How does a small protein hold a surface where greasy side chains lie among hydroxyl groups, bordered by acidic loops? It has to cover the first without leaving the others short of partners. That is the problem posed by our target, an SH3 domain-containing protein from Pseudomonas.

Here is the target: MTRIVCGLFALLGWPWPAFAEDCAALDARAKAANWHNPWIGEVAGQDRAHFHSAPSAACRIHGKFIIPGDRVSIYSEYDGWSQIMYLAGDEEDAGVWVRSERLRVISRPDEGPRL

And here is the starting minibinder: MVILELYQQVKNGDLKKYKFKVDEKDVNDKEKLIEVLKKILEELGLKPEKVFFPANSDKGILAIIEVDGRSILVINKDKLVRKGKDQ

Nothing here is measured in a lab; every structure and outcome is computed. A script makes each variant from the running best. Changed residues always belong to the binder, and the partners they touch to the target.

We begin with Gln9Val and Phe53Tyr. Gln9, on the first strand, rests against the target's Trp35, Tyr75 and Met85, while loop residue Phe53 covers Gly112 and Pro113 and pairs backbones with Asp110. The predicted hold is essentially unchanged, so the starting design stays. Valine keeps only Tyr75, and tyrosine reproduces phenylalanine's contacts.

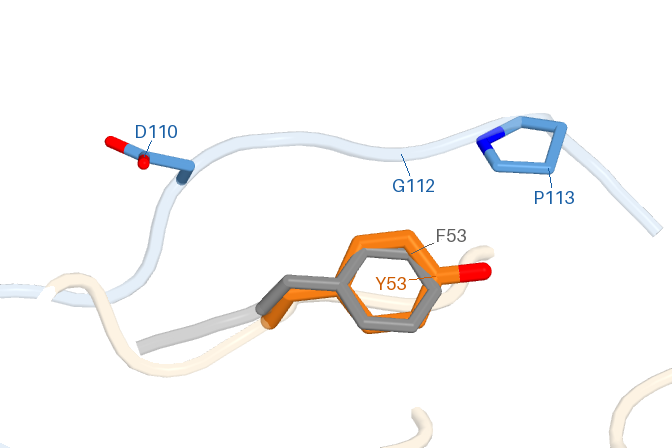
Phe53Tyr beside Asp110, Gly112 and Pro113, with the old side chain gray, the new one orange and target residues blue. Here and below, any dashes link polar atoms that lie close in one sampled model; the discussion ignores those that don't recur across predictions.

Next come Gly13Ile and Arg82Glu. Gly13 grazes Lys31, and loop residue Arg82 contacts Ala88 and forms a salt bridge with Asp90. With these in place, the modelled binder underperforms the running best. No reliable pose emerges, but an acid facing Asp90 plausibly repels it.

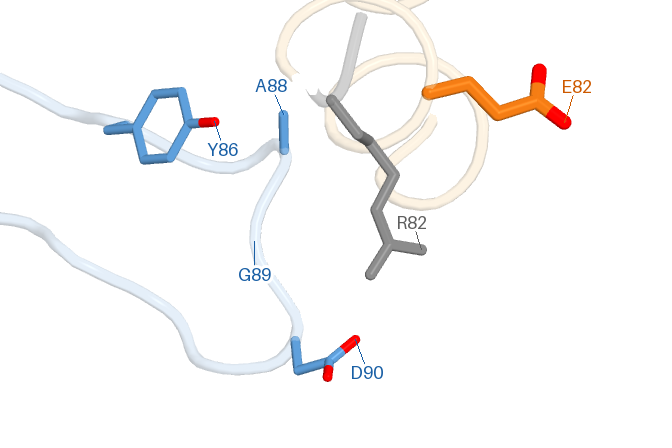
Arg82Glu, laid onto the earlier pose, near the target's Ala88 and Asp90.

On the third strand, take Lys50Arg and Phe52Trp. Lys50 leans on Glu111, and Phe52 on Asn37 and Pro109 through Glu111. Our model estimates that binding barely changes, and neither is kept. Tryptophan retains those partners; arginine pairs with Glu111 but approaches Arg114, so attraction and repulsion may cancel.

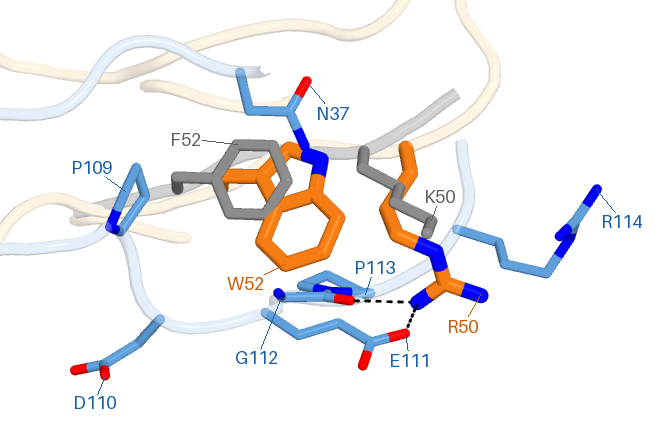
Phe52Trp and Lys50Arg along the target's Pro109 through Arg114.

Now consider Gly13Ser, beside Lys31, with Leu80Val, where a loop leucine lies against Leu87 and Ala88. The predicted hold is weaker. The pose is uncertain, though the shorter valine might fall short of that nonpolar patch.

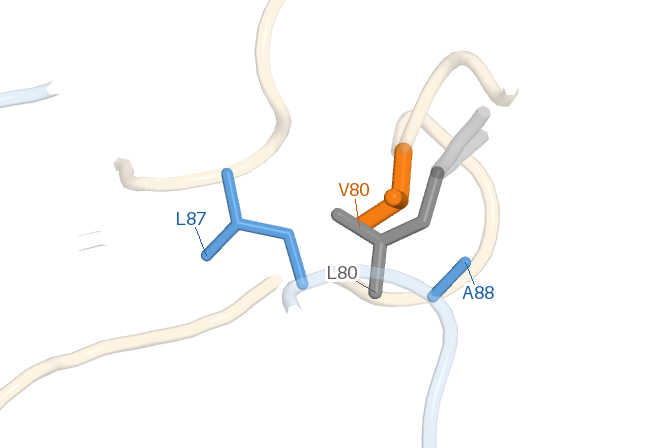
Leu80Val beside the target's Leu87 and Ala88.

Gly13Ala revisits the spot by Lys31, together with Leu37Arg, at a helix position just brushing Leu115. This binder is predicted to fall far below the running best, with no dependable pose. Charge might disrupt the helix's packing. Every Gly13 replacement has also lost, though never alone.

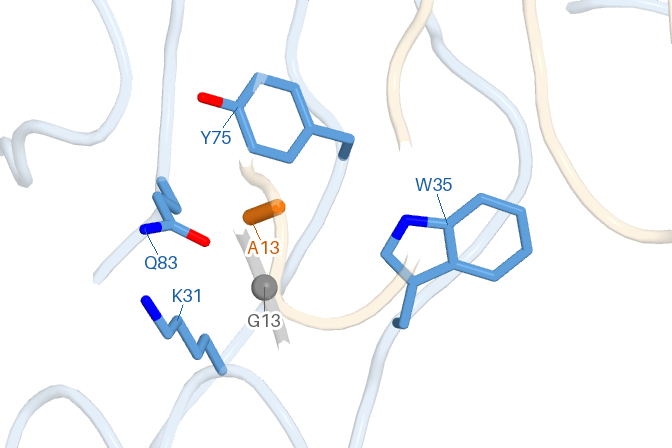
Gly13Ala near the target's Lys31, Trp35, Tyr75 and Gln83.

Lys50Tyr and Arg82Tyr replace the positive side chains facing Glu111 and Asp90. Our model estimates diminished binding. Without a trustworthy pose, we can only suspect that these acidic loops prefer positive partners.

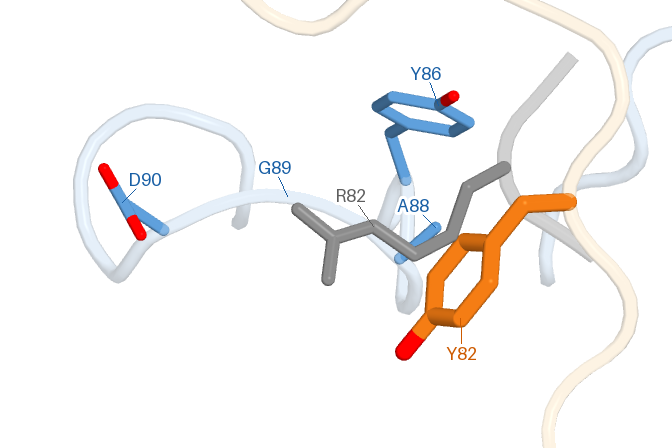
Arg82Tyr near the target's Tyr86, Ala88 and Asp90.

Phe52Trp returns, over Asn37 and the Pro109 stretch, alongside Ala55Tyr, where the loop backbone hydrogen-bonds to Ser107. The computed hold is about the same, so we keep the starting design. Tryptophan loses Asn37 and tyrosine meets Asp110; the extra bulk seems merely tolerated.

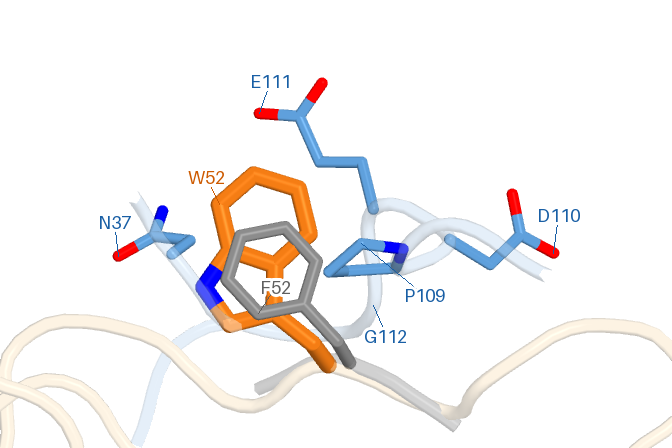
Phe52Trp with the target's Asn37 and Pro109 through Gly112.

What about Gln9Gly with Glu49Gln? Gln9 touches Trp35, Tyr75 and Met85, whereas Glu49 hardly reaches Arg114. The modelled binder trails the running best, and its placement is unclear. Glycine removes a contacting side chain and may also loosen the strand.

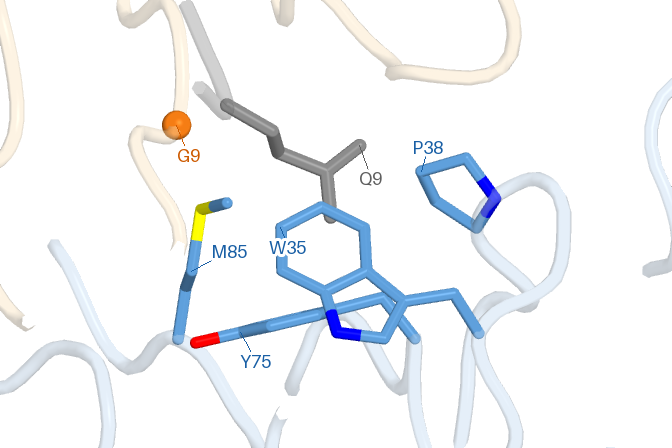
Gln9Gly, laid onto the earlier pose, near the target's Trp35, Tyr75 and Met85.

Then we have Ala55Lys and Leu73Glu. Ala55 has its backbone bond to Ser107, and Leu73, on the fifth strand, sits against Met85. Our model estimates that the pair boosts binding, making this the running best. Lysine adds a salt bridge to Asp110, and glutamate hydrogen-bonds to the target's Ser73 and Tyr75. Either could help, since each gives polar groups a complementary partner.

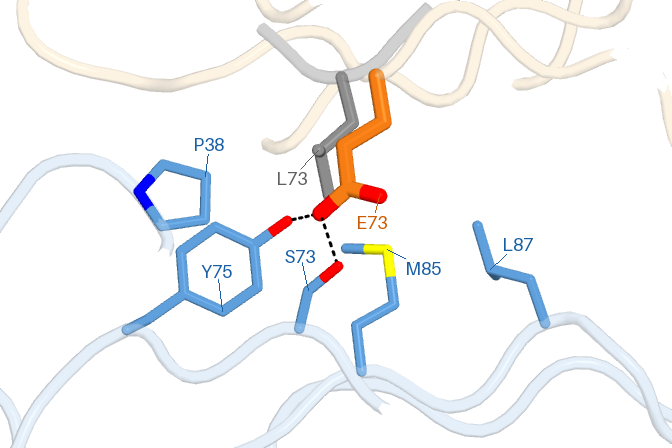
Leu73Glu among the target's Ser73, Tyr75 and Met85.

From there, we try two loop changes, Gly69Trp and Lys83Tyr. Gly69 skims Trp35, and Lys83's backbone bonds to Asp70. The predicted hold is weaker. Tryptophan scarcely engages, and although tyrosine adds Ile67, the binder's Gln9 and Val81 lose Met85 and Arg71, perhaps outweighing that gain.

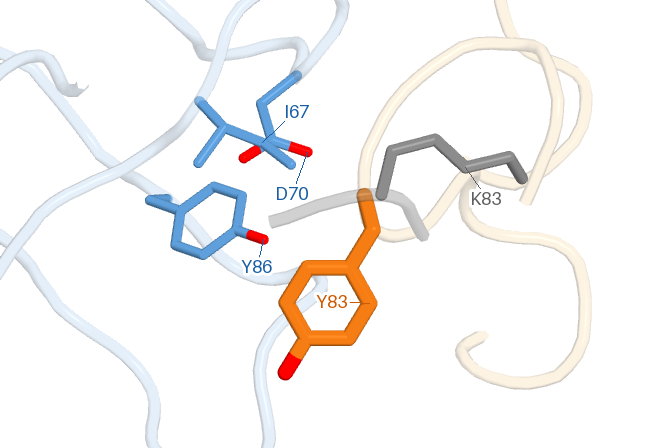
Lys83Tyr beside the target's Ile67, Asp70 and Tyr86.

Next are Val51Ile and Glu73Lys. Val51 pairs backbones with Gly112 and touches Pro113 and Leu115; Glu73 holds the Ser73 and Tyr75 hydroxyls. The modelled binder underperforms the running best. Isoleucine preserves valine's contacts, while lysine lies across the site but loses the hydrogen bond to Tyr75, suggesting that an acceptor suits this spot.

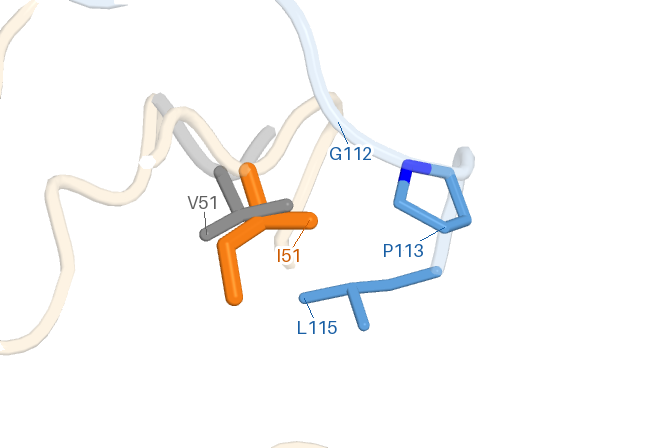
Val51Ile against the target's Gly112, Pro113 and Leu115.

Gln9Val now comes with Val51Tyr, altering the residues against Tyr75 and Met85 and against the target's tail. Our model estimates reduced binding. Val9 touches Trp35 and Tyr75, but Tyr51 loses the Gly112 backbone bond. Since Gln9Val was tolerated earlier, the bulky tyrosine is the likelier cause.

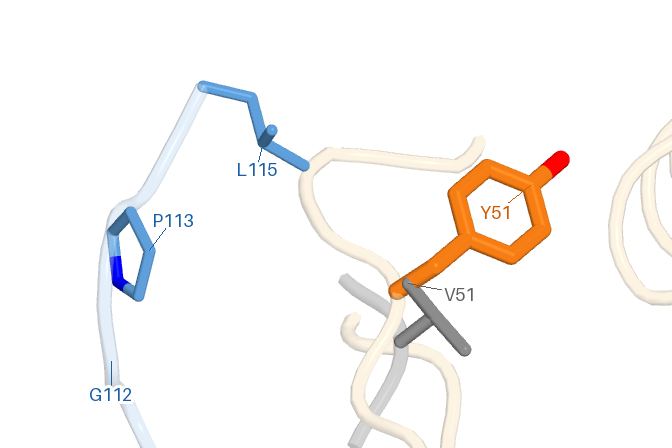
Val51Tyr with the target's Gly112, Pro113 and Leu115.

Lys59Ile and Lys85Gly replace two loop lysines, the first without a steady partner, the second grazing Asp90. The predicted hold is much stronger, and both changes carry forward. The pose shifts: Ile59 meets Ile40, and Gly85 skims Gly63 and Phe65. The binder's Tyr7, Asp14 and Leu15 gain Met85, Lys31 and Tyr75, respectively. A new hydrophobic contact and a more flexible end may let the binder settle differently.

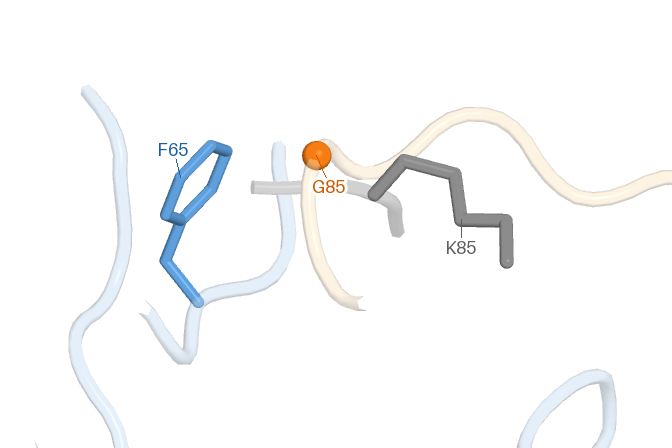
Lys85Gly near the target's Phe65, with the old binder laid onto the new pose.

On the fourth strand, Ile65Val and Glu66Gln alter residues that only brush Leu115 and Asn37. With these in place, the modelled binder outperforms the running best and replaces it. Valine has no steady partner and glutamine still just brushes Asn37, so the contacts don't explain the gain.

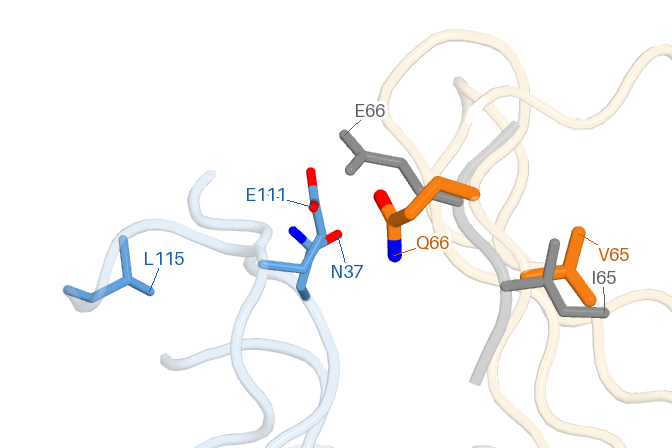
Glu66Gln and Ile65Val with the target's Asn37, Glu111 and Leu115.

Now take Tyr7Trp and Leu15Phe. Both strand residues touch Ala94, with Tyr7 also on Met85 and Leu15 on Tyr75. Our model estimates diminished binding. The larger rings add Glu91 and Gly95, but the binder's Gln9 loses its hydrogen bond to the His36 backbone, possibly through crowding.

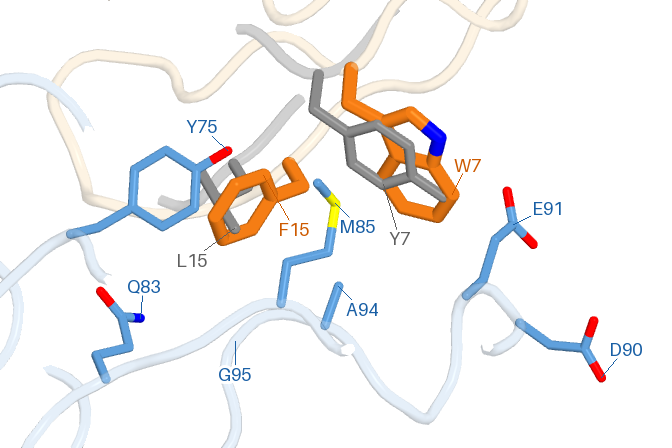
Tyr7Trp and Leu15Phe near the target's Tyr75, Met85 and Ala94.

Lys77Thr and Arg82Tyr follow. Loop residue Lys77 bonds to Gly89's backbone, while Arg82, though near Lys64, now rests on Tyr86 and pairs with Asp93. The predicted hold is far weaker. Neither replacement finds a steady partner, and the binder's Leu80 loses Ala88. Long, positive side chains probably anchor this edge.

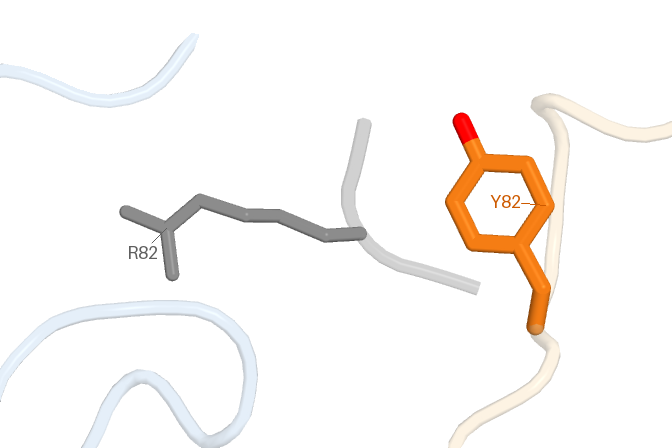
Arg82Tyr, with the old binder laid onto the new pose and no target residue close enough to draw.

Consider Asn12Tyr with Arg70Lys. Asn12, in a loop, lightly touches Ala28, Lys31 and Ala32, and strand residue Arg70 lies on Trp35. The modelled binder falls far behind the running best. The pose shifts, tyrosine meets Ser53, lysine hardly reaches Trp35, and the binder's Asp14 loses Lys31. Arginine's flat end may suit tryptophan better, or tyrosine may force the move.

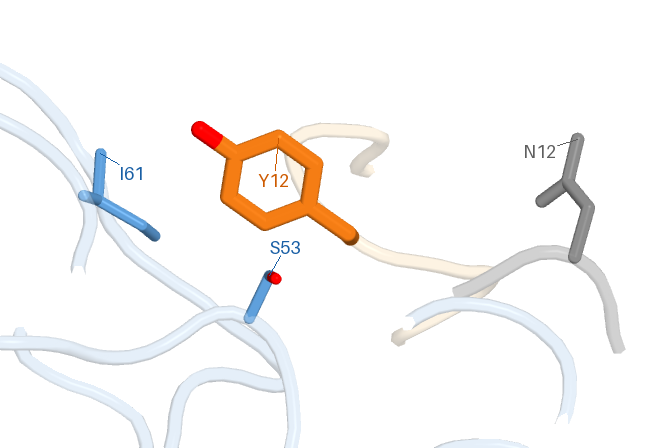
Asn12Tyr near the target's Ser53 and Ile61, with the old binder laid onto the new pose.

Val10Leu changes a strand residue with no steady partner, and Lys50Tyr one now salt-bridged to Glu111. Our model estimates that together they reduce binding. Leucine stays unengaged, and tyrosine turns to Arg114, so the lost charge pair is a likely cost.

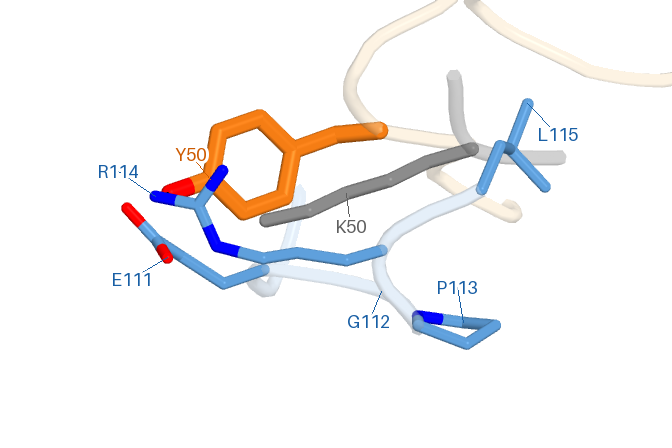
Lys50Tyr along the target's Glu111 through Leu115.

Then come Ser71Tyr and Arg82Lys. Strand residue Ser71 hydrogen-bonds to Asn37 and touches Pro38; Arg82 holds Tyr86 and Asp93. The predicted hold is weaker. Tyrosine covers His36 through Pro38 without that hydrogen bond, and lysine touches only Ala88. Positive charge alone may not replace arginine's reach and shape.

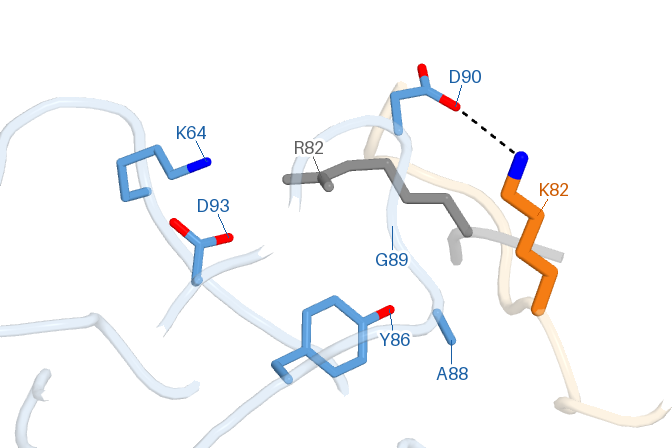
Arg82Lys among the target's Tyr86, Ala88 and Asp93.

The best design overall, predicted to bind far better than the start, carries Ala55Lys, Leu73Glu, Lys59Ile, Lys85Gly, Ile65Val and Glu66Gln. They arrive in pairs, so none earns sole credit.

Here is its sequence: MVILELYQQVKNGDLKKYKFKVDEKDVNDKEKLIEVLKKILEELGLKPEKVFFPKNSDIGILAIVQVDGRSIEVINKDKLVRKGGDQ

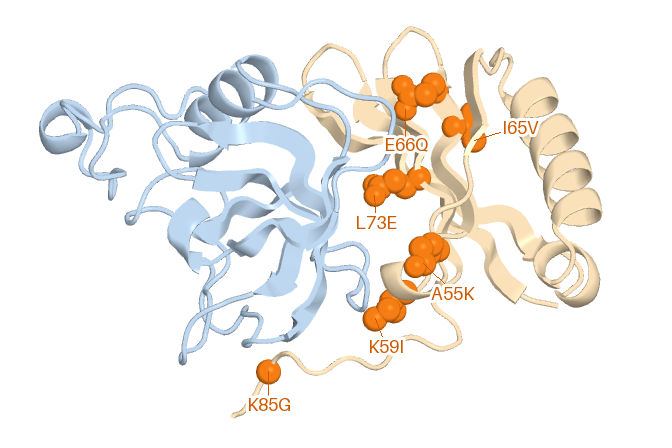
The final complex, with the target pale blue, the binder pale orange and side chains that differ from the start as orange spheres.

So what does this target want? The predictions favor moderately sized nonpolar cover: binder Tyr7 and Ile75 on Met85, Leu15 on Tyr75, Ile61 on Ile40, Leu80 on Leu87, and an aromatic ring at 52 over Pro109. Among these they favor well-placed polar groups, with binder Glu73 meeting the Ser73 and Tyr75 hydroxyls, Ser71 meeting Asn37, and Gln9 meeting the His36 backbone. Around the rim, they favor a positive residue at binder position 50 for Glu111, Lys77 for Gly89, Arg82 for Asp93 and Arg70 over Trp35. With the caution that paired changes demand, they argue against stripping those charges, replacing the binder's Gly13, or putting larger rings at its positions 7, 12, 15, 51 and 71.